# Side-chain recognition between a nanobody and a Polyangiaceae PDZ domain-containing protein

An arginine projected from a helix at the binding site, offering a partner both a positive charge and a long aliphatic stem to pack against. It belonged to the target, a PDZ domain-containing protein from Polyangiaceae, whose sequence here may represent a single domain. Nearby strands and loops completed the site with a mixture of hydrophobic and charged side chains.

Target sequence: MSDVGSARRAKDELKAKISGEPWCVGIGVEREDGVGFIVRVSIRSGGADAARAVIPARIGGVLIKVIENDP

Starting nanobody sequence: EVQLVESGGGVVQPGGSLRLSCAASGFTLSDYTTYWYRQAAGIERELIAYINSGGSTVYVDSVKGRFTISRDNSENTMYLQMNSLRAEDTGLYYCARRYRVIYDGGGSDTYEDHWGQGTLVTVSS

Computed backbone of the complex, before any changes:
Amino acid sequence: MSDVGSARRAKDELKAKISGEPWCVGIGVEREDGVGFIVRVSIRSGGADAARAVIPARIGGVLIKVIENDP
Amino acid sequence: EVQLVESGGGVVQPGGSLRLSCAASGFTLSDYTTYWYRQAAGIERELIAYINSGGSTVYVDSVKGRFTISRDNSENTMYLQMNSLRAEDTGLYYCARRYRVIYDGGGSDTYEDHWGQGTLVTVSS
């Protein structure tokens, strides 16, 4: 399972890359049952293609979960 | 574990008021869009309102001007103030955390829903 320290490092790396993007609403560390700690990225409607182009599935073994949090 | 617990339902006369609460645990409420739905007997749940992470609110036409969502981030709780209640407002009221998963390492475009148990509102004369 990914630990919180690894997830925080992955979050910081990803935040440096994407936090300025207009489609990025937020980035956080969350505990996901059966997985451990993950990085959750929240995006605006219409941002999915841009997010897919930039956000990797994992950073340092930590799963990145991208969600669309509008309507 | 993600949990949502509604409370505050009851019996009220037409024209009356009621405030519902949705206590969240296992996640930070303000990181997500959260929703109020209601369900009358024999029909599917209907969306009535939501509040996004930034605090912007949206209401369906049938409740605009009568219902107000608010959020207390220090209590991790969402509220629904219901005024000028009508018989057609009777139903089971749910709060929900819903979002579209763009991907989670698998590339699937799916929805994840987390629902409370519901709290019953009965508007009767």

The structures and effects on binding were all computed, so they are plausible estimates rather than measurements. Numbering runs sequentially along each chain and follows no antibody convention. Each trial was made on, and compared with, the best design so far, called the template.

## 1. D104V

The substitution D104V in the binder's CDR3 was predicted to boost binding greatly. The aspartate had rested against target K65, whereas the valine packed against target R52 and A57. Its neighbours adjusted, with binder I102 leaving target I67 and binder Y103 losing its packing and backbone hydrogen bond to target V66. A nonpolar side chain probably suited the arginine stem and alanine methyl group well enough to outweigh these losses. This variant became the template.

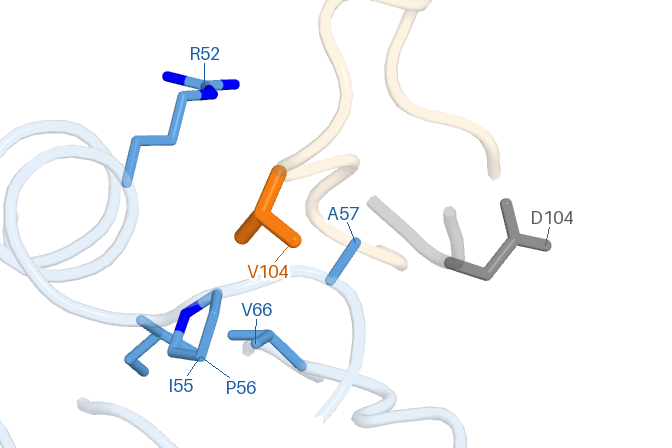
D104V is shown with the old binder laid onto the new pose, the old side chain in gray, the new one in orange, and target R52, I55, P56, A57 and V66 in blue. Only one of the repeated predictions is pictured each time, with dashes for its possible hydrogen bonds; the text follows the consensus of the predictions, so the two can differ.

## 2. Y35I

With Y35I in CDR1, the modelled interface deteriorated sharply. The tyrosine had packed against target P71, but the isoleucine found no stable partner, and binder Y50 lost its hold on the same proline. Binder S53 gained hydrogen bonds to target D70, evidently too little compensation. Aromatic faces pair well with proline rings, and the shorter, branched side chain presumably could not reproduce that fit.

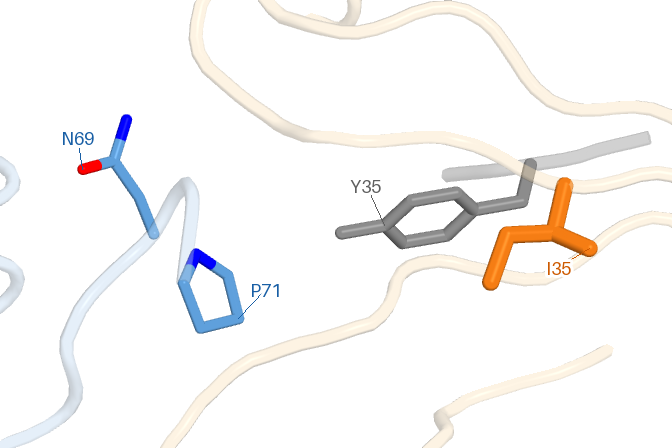
Y35I is shown beside target N69 and P71.

## 3. Y35V and Y50M

Combining Y35V with Y50M in CDR2 was predicted to weaken binding severely. Both tyrosines had lain against target P71, and neither replacement kept a steady contact. Binder S53 again formed hydrogen bonds to target D70. The result was consistent with a role for packing around the proline, although the cost could not be divided between the substitutions.

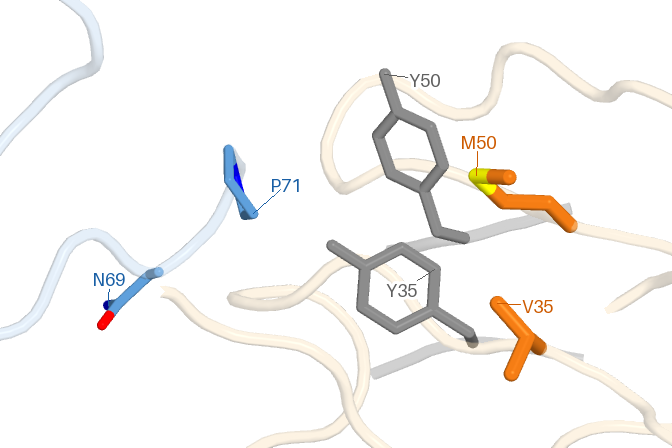
Y35V and Y50M appear with target N69 and P71.

## 4. N52T

N52T in CDR2 left predicted binding essentially unchanged. The asparagine had only grazed target D70, and the threonine brushed target D70 and P71 just as lightly. Exchanging small polar residues at this margin seemed to matter little, and the template was retained.

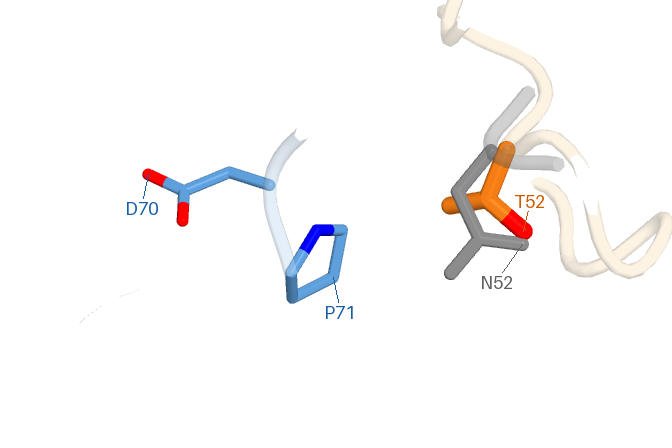
N52T is drawn near target D70 and P71.

## 5. Y35F

The predicted effect of Y35F was neutral, so it was not adopted. Phenylalanine packed against target P71 as tyrosine had, and binder Y99 gained a contact with target N69. Set beside the isoleucine and valine variants, this suggested that the ring was the useful feature at binder position 35 and that the hydroxyl was dispensable.

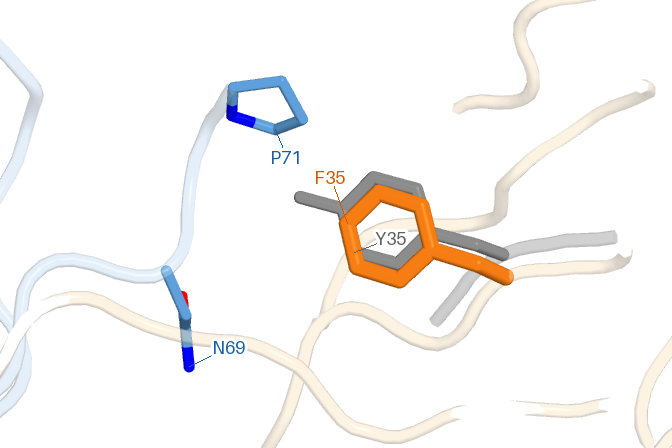
Y35F is shown with target N69 and P71.

## 6. R98S and Y99N

Together, R98S and Y99N in CDR3 were predicted to diminish binding. The arginine's faint contact with target N69 disappeared with serine, while the asparagine still met target I67 as the tyrosine had. A small amide probably covered that hydrophobic side chain less well than a ring, but neither substitution was tested alone.

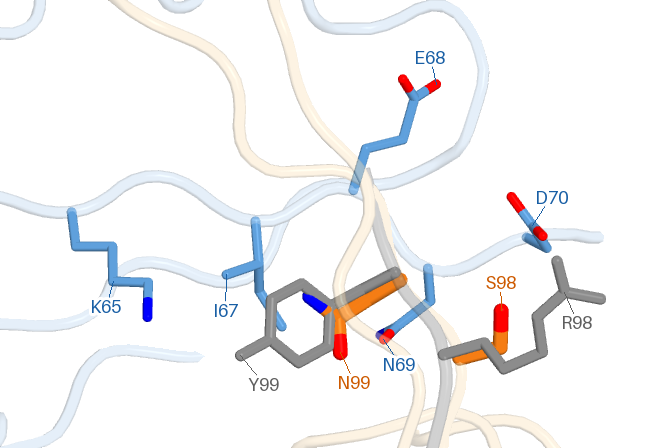
R98S and Y99N appear alongside target K65, I67, E68, N69 and D70.

## 7. V101Y and V104L

The CDR3 pair V101Y and V104L made no appreciable difference to predicted binding. The tyrosine preserved the valine's packing against target K65, which binder Y99 now also engaged. The leucine kept target R52 and A57 and reached further, to I55 and V66. These extra contacts brought no net advantage, and both valines stayed in the template.

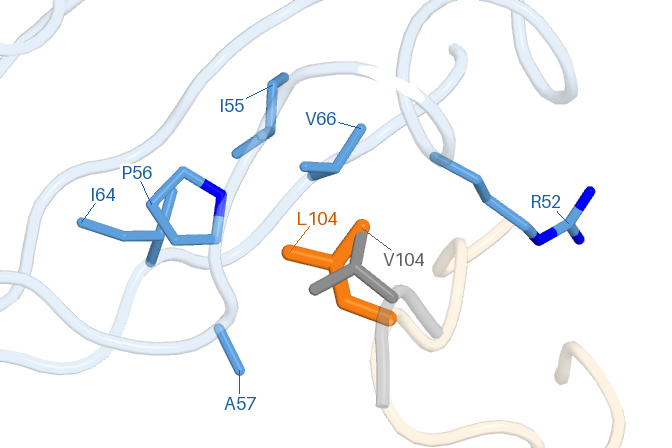
V104L is shown among target R52, I55, P56, A57, I64 and V66.

## 8. Y99W

For Y99W, the predicted effect was strongly negative. Tryptophan retained the contact with target I67 and added one with target N69, but binder D31 lost its backbone hydrogen bond to that asparagine and its packing against target R40. The larger ring may have gained its extra surface by disturbing CDR1.

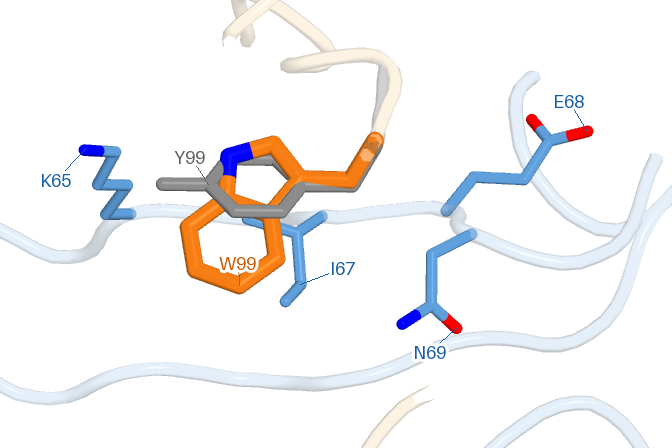
Y99W is drawn with target K65, I67, E68 and N69.

## 9. Y32S and V101W

Y32S in CDR1, made together with V101W, was predicted to diminish binding drastically. In the template, the tyrosine had hydrogen-bonded to target E30 and packed against target I67, while the valine lay against target K65. The variant could not be placed reliably on the target, so its contacts were unknown. Either the missing ring or the added bulk could have contributed.

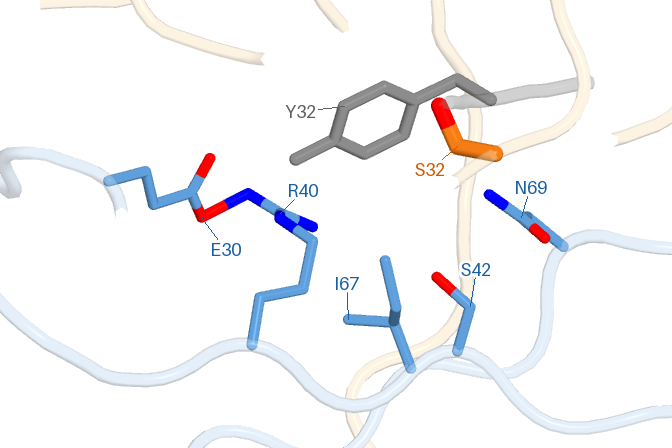
Y32S is shown with target E30, R40, S42, I67 and N69.

## 10. I102V

After I102V in CDR3, the modelled interface was about as good as before, and the template kept its isoleucine. Valine preserved the backbone hydrogen bond to target V66 and the packing against target A48, R52 and V66, giving up only target E68. The smaller branched side chain apparently supplied most of what this hydrophobic patch required.

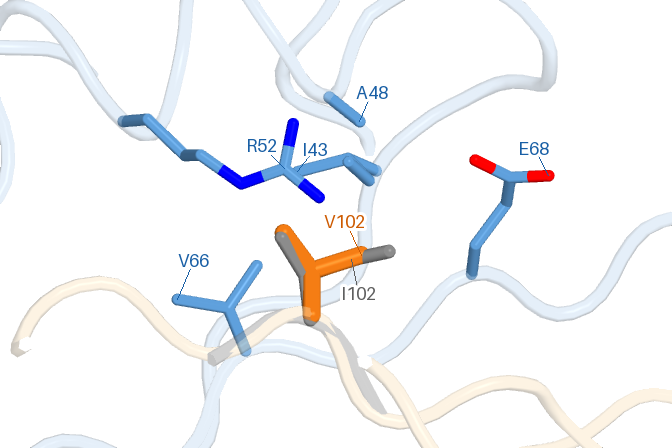
I102V appears amid target I43, A48, R52, V66 and E68.

## 11. Y32H

Y32H was predicted to weaken binding. Histidine stayed against target I67 and also met target R40, but the tyrosine's hydrogen bond to target E30 was gone. Binder R97 formed a salt bridge with that glutamate while approaching the like-charged target R40, and binder T33 shifted its hydrogen bond from the backbone of target N69 to that of D70. These mixed changes pointed to no single cause.

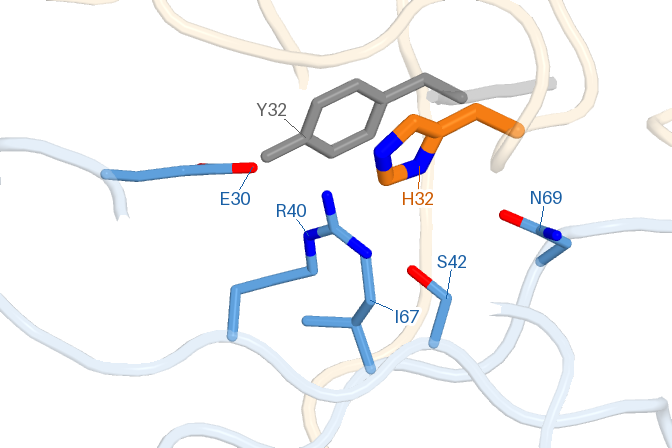
Y32H is drawn beside target E30, R40, S42, I67 and N69.

## 12. D109W

The modelled interface deteriorated greatly with D109W in CDR3. The aspartate had formed a salt bridge with target R52, whereas the tryptophan made no lasting contact. Losing the arginine's charge partner was the likeliest explanation, although a bulky indole might also have disturbed the loop.

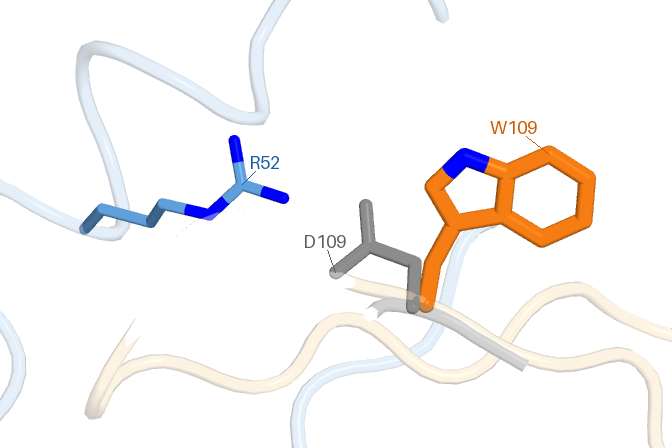
D109W is shown with target R52.

## 13. Y103D

Y103D in CDR3 was predicted to strengthen binding. In this template the tyrosine only skimmed target R52, whereas the new residue engaged it through a backbone hydrogen bond, and binder V104 ceased to pack against it. An underused ring had thus given way to a polar interaction. Negative charge near the arginine may also have helped, though no new salt bridge appeared. The variant became the template.

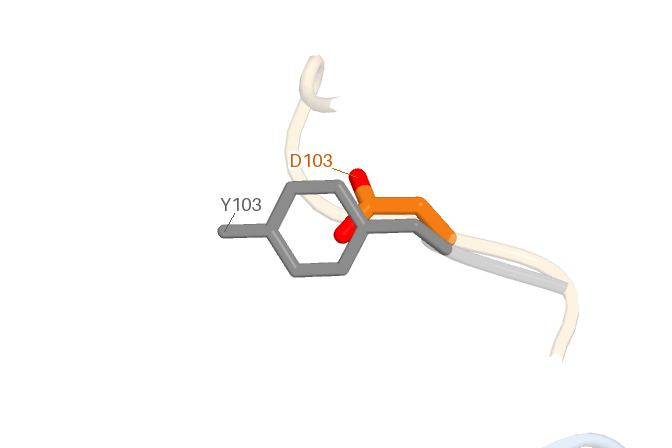
Y103D is shown with no target residue close enough to be drawn.

## 14. Y32L and N52T

When Y32L and N52T were introduced together, the predicted effect was positive. Leucine gave up the tyrosine's contacts with target E30 and I67 and packed against target N69. Threonine settled against target P71, which binder Y35 and Y50 released. Elsewhere in CDR1, F27 met target E30, while D31 gained packing against target G26 and a backbone hydrogen bond to target S42 and no longer lay close to the like-charged E30.

The gain plausibly came from this reseating of the loops. N52T alone had been neutral on an earlier template, hinting that the leucine or the combination mattered, but Y32L was never isolated. Both substitutions were carried forward.

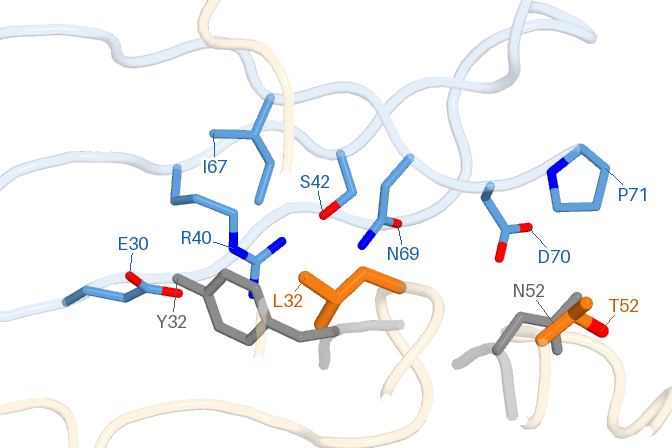
Y32L and N52T appear with target E30, R40, S42, I67, N69, D70 and P71.

## 15. G26A

G26A in the binder's CDR1 was predicted neither to boost nor to diminish binding. Alanine, like glycine, made only glancing contact with target V29 and E30. The added methyl group seemed to find little to do at this edge, and the template stood.

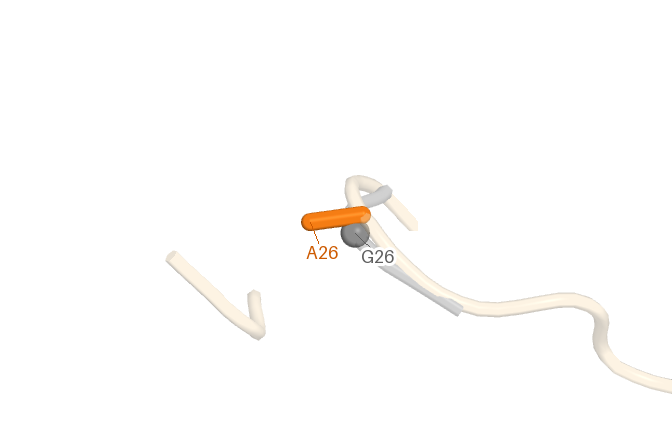
The binder's G26A is shown without target residues, none being near enough to draw.

## 16. Y99Q and I102W

Pairing Y99Q with I102W had a large negative predicted effect. Glutamine kept target I67 but lost target N69. Tryptophan preserved the backbone hydrogen bond to target V66, extended the packing to target I43 and A51, and hydrogen-bonded to target E68. Meanwhile binder T33 lost its packing against target N69 and its hydrogen bonds to target D70. Accommodating the indole or removing the tyrosine ring may have shifted the binder at CDR1's expense, but the two effects could not be separated.

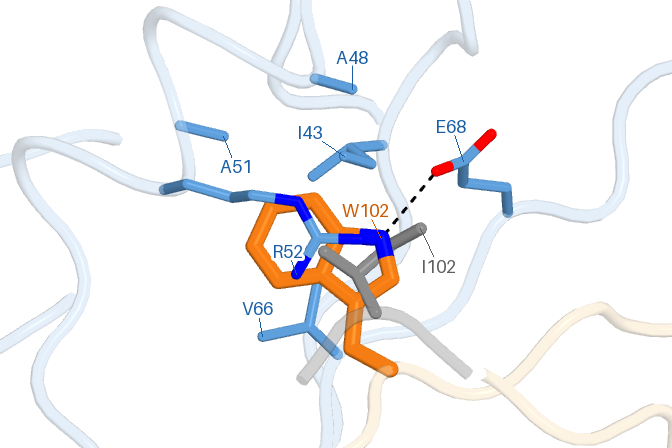
I102W is drawn among target I43, A48, A51, R52, V66 and E68.

## The final design and the target's preferences

The best design was that of trial 14, carrying Y32L, N52T, Y103D and D104V. It was predicted to bind far better than the starting nanobody, and its interface was modelled with confidence.

Final nanobody sequence: EVQLVESGGGVVQPGGSLRLSCAASGFTLSDLTTYWYRQAAGIERELIAYITSGGSTVYVDSVKGRFTISRDNSENTMYLQMNSLRAEDTGLYYCARRYRVIDVGGGSDTYEDHWGQGTLVTVSS

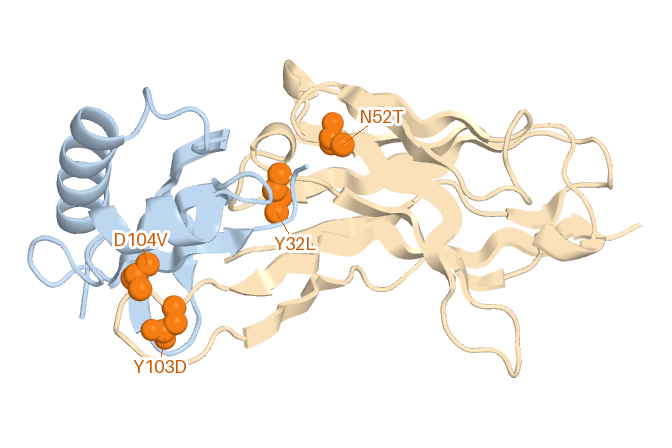
The whole final complex is shown with the target in pale blue, the binder in pale orange, and the side chains that differ from the start as orange spheres.

The predictions favored a CDR3 that paired its backbone with the target strand, through binder R100 to target E68 and binder I102 to target V66. They favored aliphatic side chains beside that pairing: isoleucine or valine at binder position 102, and valine at 104 against target I55 and A57, with leucine tolerated there in a double variant. Target R52 was best served by aspartates at binder positions 109 and 103, the former supplying a salt bridge.

Across the rest of the site, the predictions favored tyrosine at binder position 99 over target I67 and N69, with binder D31 paired to target R40 and binder T33 hydrogen-bonded to target N69 and D70. Target P71 appeared to need a packing partner, provided first by the rings at binder positions 35 and 50 and later by binder T52 in the design carrying L32.

The predictions disfavored aliphatic replacements at binder position 35 while its ring held the proline, histidine at 32, and tryptophan at 99 or 109. Double variants that put a small or polar residue in place of binder Y32 or Y99 also fared poorly. Extra bulk often added local contacts without improving predicted binding, and was best avoided where it cost CDR1 its hydrogen bonds.